Substitutions in a minibinder against a Methanolacinia FeoA family protein

The starting design is a 78-residue minibinder that lays its first strand alongside a strand of its target, a FeoA family protein from Methanolacinia, and rests its sheet against a neighbouring target helix. All structures and effects on binding described here come from prediction, not from experiments at the bench.

Target sequence: MFLTELSQSERGRITMIPGWGRARQDLALRGLSEGCTVKMISAGCGPVVVEVKGITLAIGRRMAGRIRVLRIDS

Starting design: QKKKKIIFIHEIDDNFVIFEVKKKGNRIRLEVTVLTKTGKKTKEADIDSKYFDIDIIDIIKKLFKEFGIDIDFKFLAQ

Predicted structure:
Amino acid sequence: MFLTELSQSERGRITMIPGWGRARQDLALRGLSEGCTVKMISAGCGPVVVEVKGITLAIGRRMAGRIRVLRIDS
Amino acid sequence: QKKKKIIFIHEIDDNFVIFEVKKKGNRIRLEVTVLTKTGKKTKEADIDSKYFDIDIIDIIKKLFKEFGIDIDFKFLAQ
């Protein structure tokens, strides 16, 4: 499923991030990498807001719709 | 008191833009990184917090024009 499909407060494990090697490295430094757990905070009309490793990330909806996740039971 | 840090990550065309906003007292540090297939560029600004409500969108617009990227800034109004 895609990150945009998580409901508020649901958690997911990232399985795929778009981008190329250097860009993916910089995204990983901010906690956005395959294998990381995300918690959905807000999926309104604007950016998708999640929490990763205690850091709040606001991800544009186009990009969030290209991030794949597996939903995790809390 | 905890310092607030918010990171905005957007994919625009074939580029990624990362905005890092951190507030320290009356100062706001803005770090903007643009990742393209040809390179990476980071710019930083230290802003008096009284300018934050008005000038941050203008700063972002100016940086995007420097890279030749035109985006819809509606996401900053959320």

The binder's Ile7 and Ile9 hold the strands together through backbone hydrogen bonds to the target's Thr56, Ala58 and Gly60. Binder Phe16, Ile18 and Leu35 cover the target helix running through Ala23, Asp26 and Arg30. Salt bridges join binder Glu11 to target Arg66, and binder Lys40 to target Asp26. Each trial alters the working design, the best binder so far.

Trial 1 changes isoleucine 18 to valine and glutamate 20 to glutamine. In the second strand, Ile18 lies against target Arg30, which Glu20 just grazes. The pair is predicted to destabilize the complex. No reliable pose emerges, so I can only suggest that Arg30 misses the bulk or the negative charge beside it.

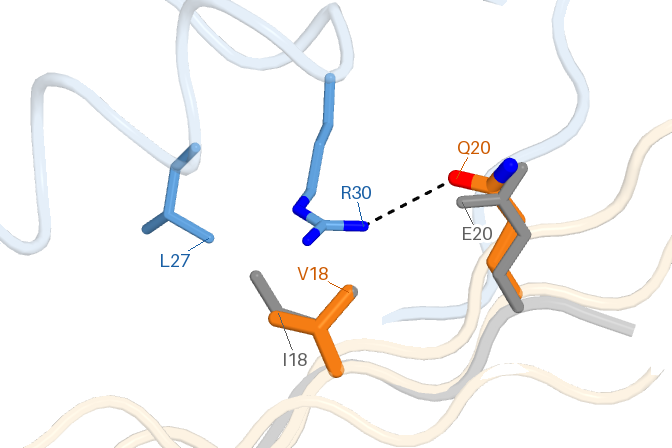
Isoleucine 18 to valine and glutamate 20 to glutamine near target Leu27 and Arg30, with old side chains gray, new ones orange and target residues blue. These views use one predicted model apiece and draw its polar contacts as dashes; the description keeps to bonds found in a majority of the models.

Trial 2 takes phenylalanine 8 to valine and lysine 37 to valine. Phe8 covers target Ala58, and Lys37 reaches from a loop to target Trp20. This is expected to hurt. The binder cannot be placed with confidence, though valine may simply be too short for one or both contacts.

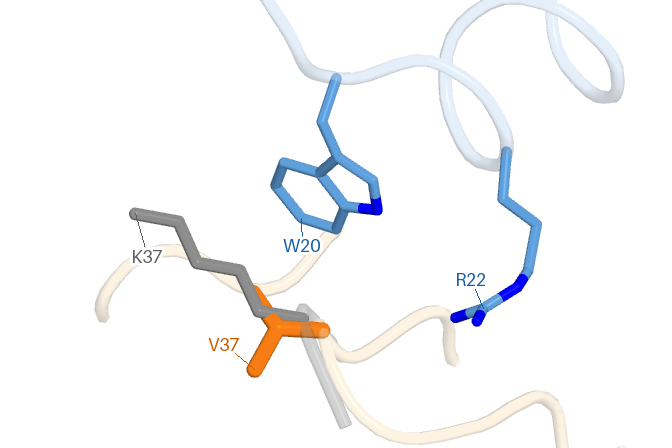
Lysine 37 to valine, with target Trp20 and Arg22.

Trial 3 changes glutamate 20 to aspartate and leucine 35 to isoleucine. Glu20 is at the fringe of target Arg30, while Leu35, in the third strand, sits on target Ala23 and Asp26. The modelled interface improves, and both substitutions are carried forward. Asp20 forms a salt bridge with Arg30, and Ile35 extends its contacts to target Arg22. Binder Ile6 also settles on target Thr56, and binder Ile18 on target Asp26. The shorter acid may be better placed, and isoleucine generally suits strands, but their contributions cannot be separated.

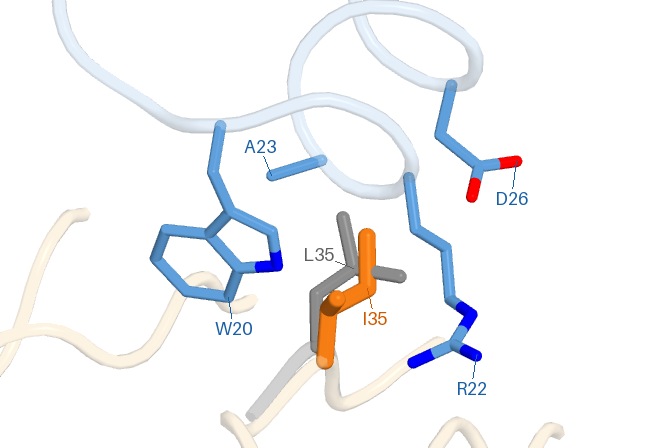
Leucine 35 to isoleucine, with target Trp20, Arg22, Ala23 and Asp26.

In trial 4, histidine 10 goes to tyrosine and lysine 40 to arginine. His10 only brushes target Gly60; Lys40, in the fourth strand, touches target Arg22 and pairs with target Asp26. The combination is predicted to be beneficial and joins the working design. Tyr10 now lies on Gly60, plausibly because glycine leaves exposed backbone for a broad ring to cover. Arg40 keeps the lysine's contacts, although it comes close to the like charges of target Arg22 and Arg30.

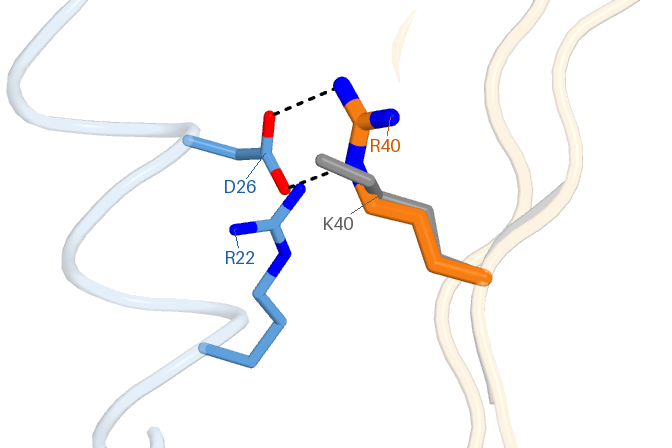
Lysine 40 to arginine, with target Arg22 and Asp26.

Trial 5 changes arginine 40 to isoleucine and phenylalanine 75 to glutamate. Arg40 bridges to target Asp26, whereas Phe75, in a loop, has no stable partner on the target. The result is predicted to be neutral, and neither is kept. Ile40 still touches target Arg22 but gives up both the salt bridge and the nearby repulsion. Glu75 pairs with target Arg62, and binder Ile35 gains target Trp20, so gains and losses may cancel.

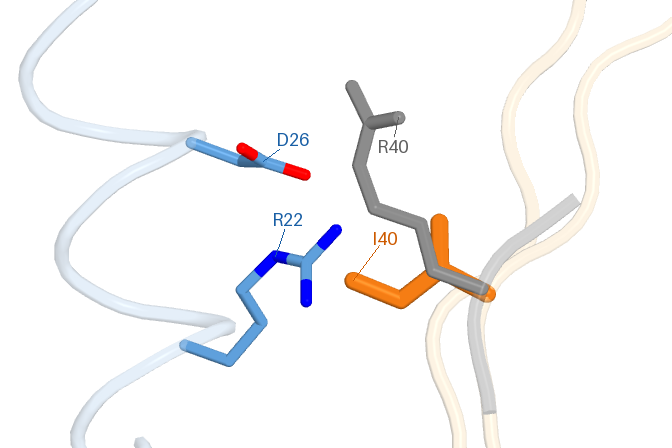
Arginine 40 to isoleucine, with target Arg22 and Asp26.

Trial 6 takes tyrosine 10 to leucine and glutamine 78 to aspartate. Tyr10 covers target Gly60, and the terminal Gln78 skims target Gly46, Pro47, Gly60 and Arg61. The modelled interface deteriorates. Leu10 hardly reaches Gly60, Asp78 makes no lasting contact, and binder Ile6 leaves target Thr56. Losing the flat ring is a plausible cause, though the terminal substitution may contribute.

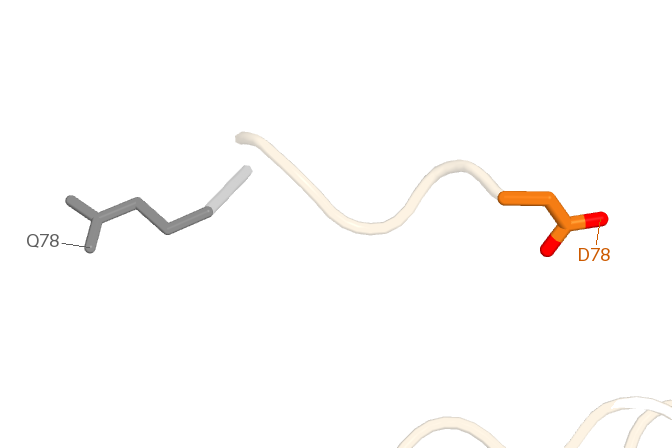
Glutamine 78 to aspartate, with the old binder laid onto the new pose and no target residue close enough to draw.

Trial 7 changes lysine 37 to arginine and threonine 38 to lysine. Lys37 rests on target Trp20, while its loop neighbour Thr38 has no regular target contact. These are predicted to stabilize the complex, and both stay. Arg37 remains on Trp20 and Lys38 finds no partner; elsewhere, binder Ile9 gains target Leu57 and binder Glu11 gains target Pro18. Arginine's flat, charged end may suit the tryptophan ring, although nothing isolates that effect.

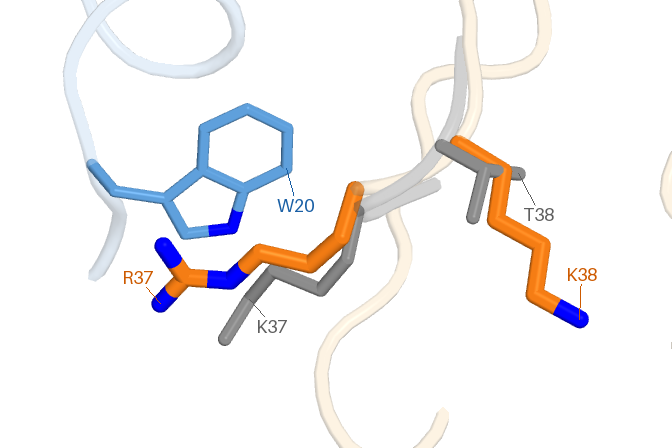
Lysine 37 to arginine and threonine 38 to lysine, with target Trp20.

In trial 8, tyrosine 10 goes to asparagine and glutamine 78 to leucine. Tyr10 lies over target Gly60, and Gln78 lightly touches the target loop from Cys45 to Pro47. The pair is predicted to be strongly deleterious. Asn10 merely grazes target Gly60 and Met63, Leu78 just reaches Pro47, and binder Ile6 again loses target Thr56. This echoes the leucine result and suggests that position 10 benefits from a large ring, with the caveat that position 78 changes both times.

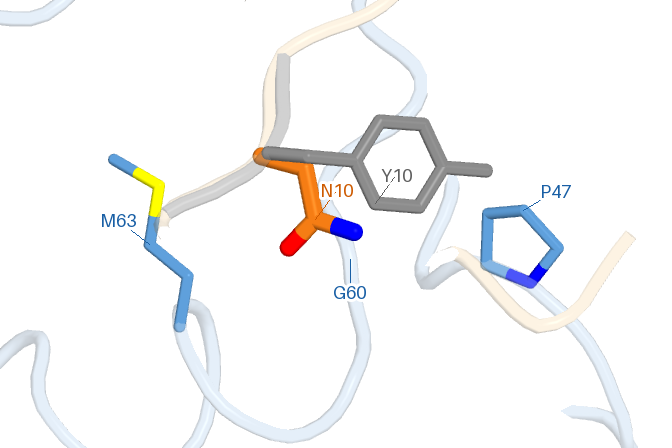
Tyrosine 10 to asparagine, with target Pro47, Gly60 and Met63.

Trial 9 changes threonine 42 to valine, in the fourth strand, and lysine 74 to aspartate, in a loop. Neither old residue consistently touches the target. The substitutions are expected to hurt. The new residues make no steady contact either, yet binder Ile9 loses target Leu57 and binder Glu11 loses target Pro18, while binder Arg40 moves away from target Arg30. Any effect seems indirect, and the contacts do not reveal its cause.

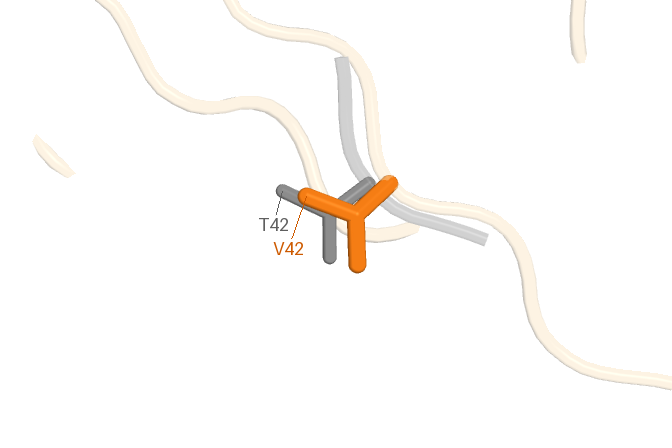
Threonine 42 to valine, with no target residue close enough to draw.

Trial 10 takes lysine 5 to threonine and alanine 77 to asparagine. Lys5, in the first strand, brushes target Thr56, and Ala77 has no steady partner. The modelled interface is essentially unchanged, so the working design stands. Thr5 makes the same glancing contact and Asn77 adds none, as one might expect of peripheral positions.

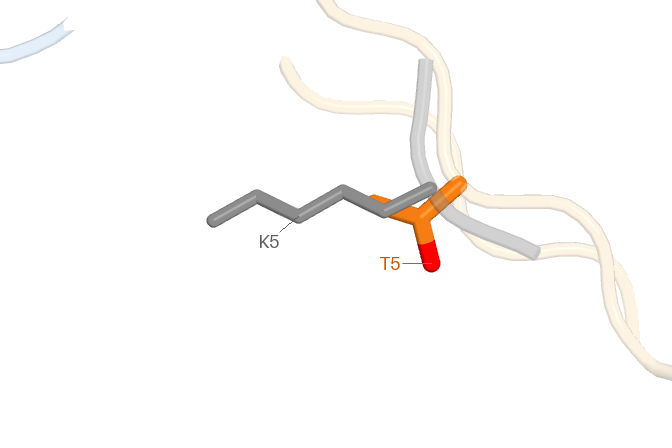
Lysine 5 to threonine, with no target residue near enough to show.

Trial 11 changes lysine 23 to arginine and threonine 36 to serine. Lys23, in the second strand, stays clear of the target, while Thr36, in the third, grazes target Trp20. Together they are predicted to be deleterious. Contacts at both positions stay as they were. Binder Phe16 gains target Pro18 and Leu27, but binder Ile9 loses target Leu57 and binder Glu11 loses Pro18. Serine's weaker preference for strands might let the sheet shift, but that is conjecture.

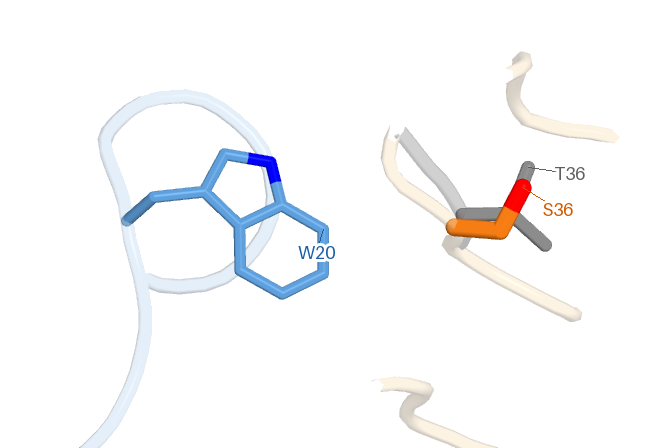
Threonine 36 to serine, with target Trp20.

In trial 12, isoleucine 9 goes to valine and phenylalanine 16 to asparagine. Ile9 fits against target Leu27, Leu57 and Met63, and Phe16 against target Gly19, Ala23 and Met63. The modelled interface deteriorates sharply. Val9 keeps the backbone hydrogen bonds but loses Leu57, and Asn16 only skims Ala23, Leu27 and Met63. Binder Glu11 comes off target Pro18 and Met63, although binder Ile18 gains Leu27. Smaller side chains, one of them polar, probably leave this hydrophobic patch underfilled.

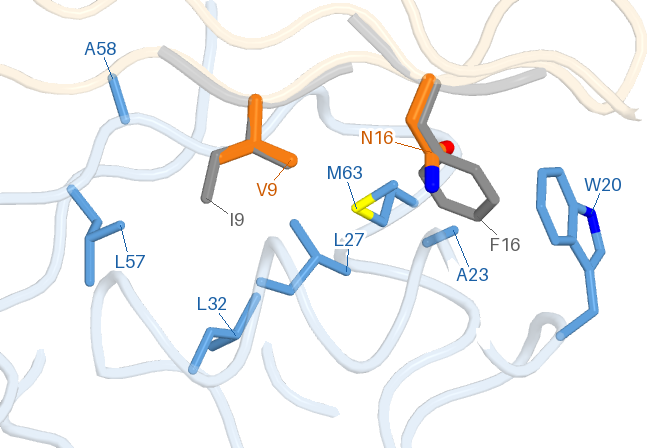
Isoleucine 9 to valine and phenylalanine 16 to asparagine, with target residues including Ala23, Leu27, Leu57 and Met63.

Trial 13 changes phenylalanine 8 to leucine and glutamate 31 to aspartate. Phe8 sits on target Ala58, and Glu31, in the third strand, forms a salt bridge with target Arg30. This is predicted to destabilize the complex. Leu8 still touches Ala58, but Asp31 loses Arg30, and binder Ile6 and Ile9 lose target Thr56 and Leu57, respectively. Aspartate seems too short here, and the missing ring may also loosen the strand.

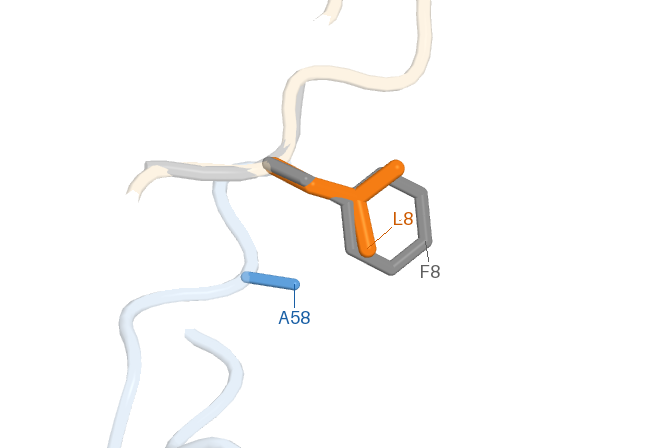
Phenylalanine 8 to leucine, with target Ala58.

Trial 14 takes isoleucine 7 to phenylalanine and glutamate 11 to methionine. Ile7 nestles against target Arg30, Ile55 and Leu57, while Glu11 touches target Pro18 and Met63 and pairs with target Arg66. The substitutions are expected to hurt. Phe7 preserves the isoleucine's contacts and backbone bonds. Met11 lies against Pro18, Met63, Arg66 and target Arg62 but cannot form a salt bridge, and binder Ile35 loses target Arg22. The missing charge is the likeliest explanation, though the bulkier Phe7 could share responsibility.

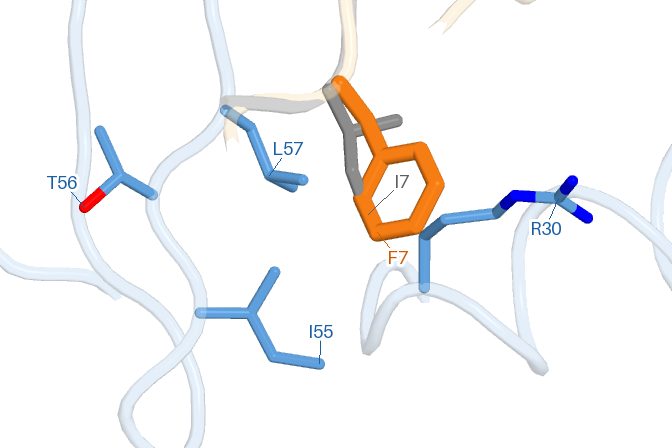
Isoleucine 7 to phenylalanine, with target Arg30, Ile55, Thr56 and Leu57.

Trial 15 changes glutamate 11 to alanine and phenylalanine 16 to histidine. Glu11 bridges to target Arg66, and Phe16 spans target Gly19, Ala23 and Met63. The pair is predicted to be deleterious. Ala11 retains only Met63 and His16 only Ala23, while binder Ile9 loses target Leu57. Beyond the lost salt bridge, a smaller, more polar ring appears to cover this patch poorly.

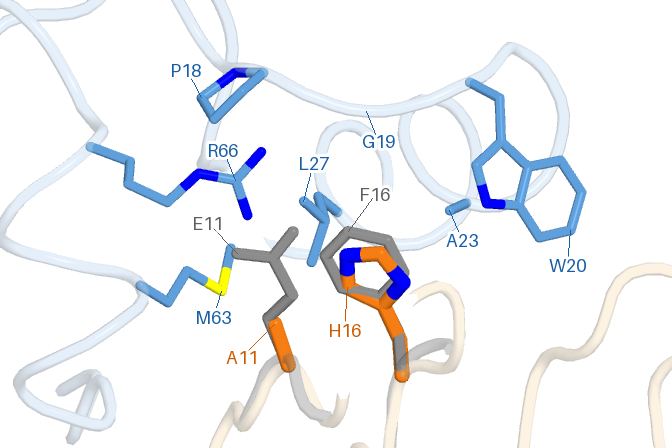
Glutamate 11 to alanine and phenylalanine 16 to histidine, with target residues including Pro18, Ala23, Met63 and Arg66.

In trial 16, glutamate 11 goes to tryptophan and arginine 40 to glutamate. The old residues form salt bridges with target Arg66 and Asp26, respectively. The modelled interface deteriorates. Trp11 touches target Pro18, Met63 and Arg66 without any charge pairing, and Glu40 puts a negative charge beside Asp26. Binder Ile35 loses target Arg22, while binder Phe16 gains target Leu27 and binder Phe75 gains target Arg62. The added packing apparently cannot make up for the poorer charge match.

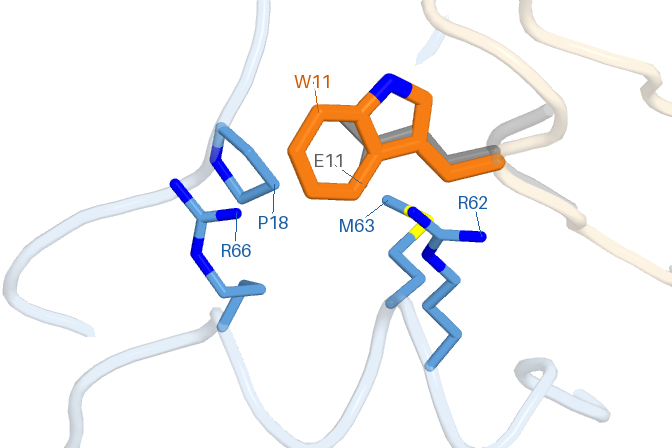
Glutamate 11 to tryptophan, with target Pro18, Arg62, Met63 and Arg66.

The best design overall is the one reached in trial 7, carrying Tyr10, Asp20, Ile35, Arg37, Lys38 and Arg40. It is predicted to be far better than the start, with a confidently modelled interface. In that model it is binder Glu31, rather than Asp20, that pairs with target Arg30, and binder Asp14 makes a backbone hydrogen bond to target Trp20.

Final design: QKKKKIIFIYEIDDNFVIFDVKKKGNRIRLEVTVITRKGRKTKEADIDSKYFDIDIIDIIKKLFKEFGIDIDFKFLAQ

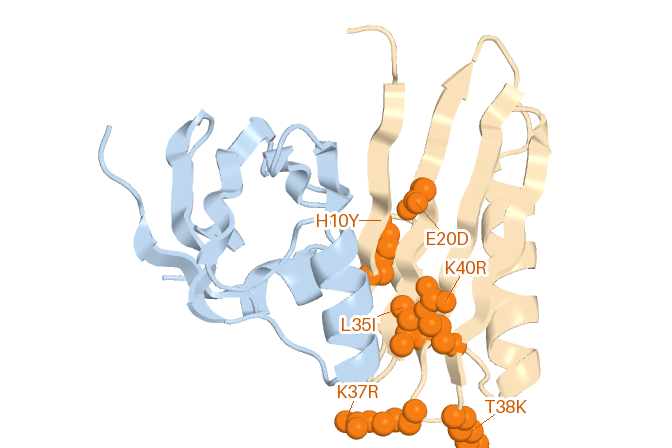
The whole final complex, with the target pale blue, the binder pale orange and side chains that differ from the start as orange spheres.

Since substitutions always come in pairs, the preferences at single positions remain inferences. The predictions favor a binder whose first strand pairs with the target from Thr56 to Gly60, with isoleucines at 7 and 9 and phenylalanine at 16 covering the hydrophobic surface around target Ala23, Leu27, Leu57 and Met63. They favor aromatic rings at binder positions 8 and 10, over target Ala58 and Gly60, isoleucines at 18 and 35 against the target helix, and arginine at 37 on target Trp20. For charge, they favor binder Glu11 facing target Arg66 and binder Glu31 reaching target Arg30. Arginine at binder position 40 suits target Asp26, though its salt bridge may be replaceable. They weigh against small or polar side chains in the hydrophobic centre, giving up the ring at 10 or the charge at 11, and placing an acid beside target Asp26.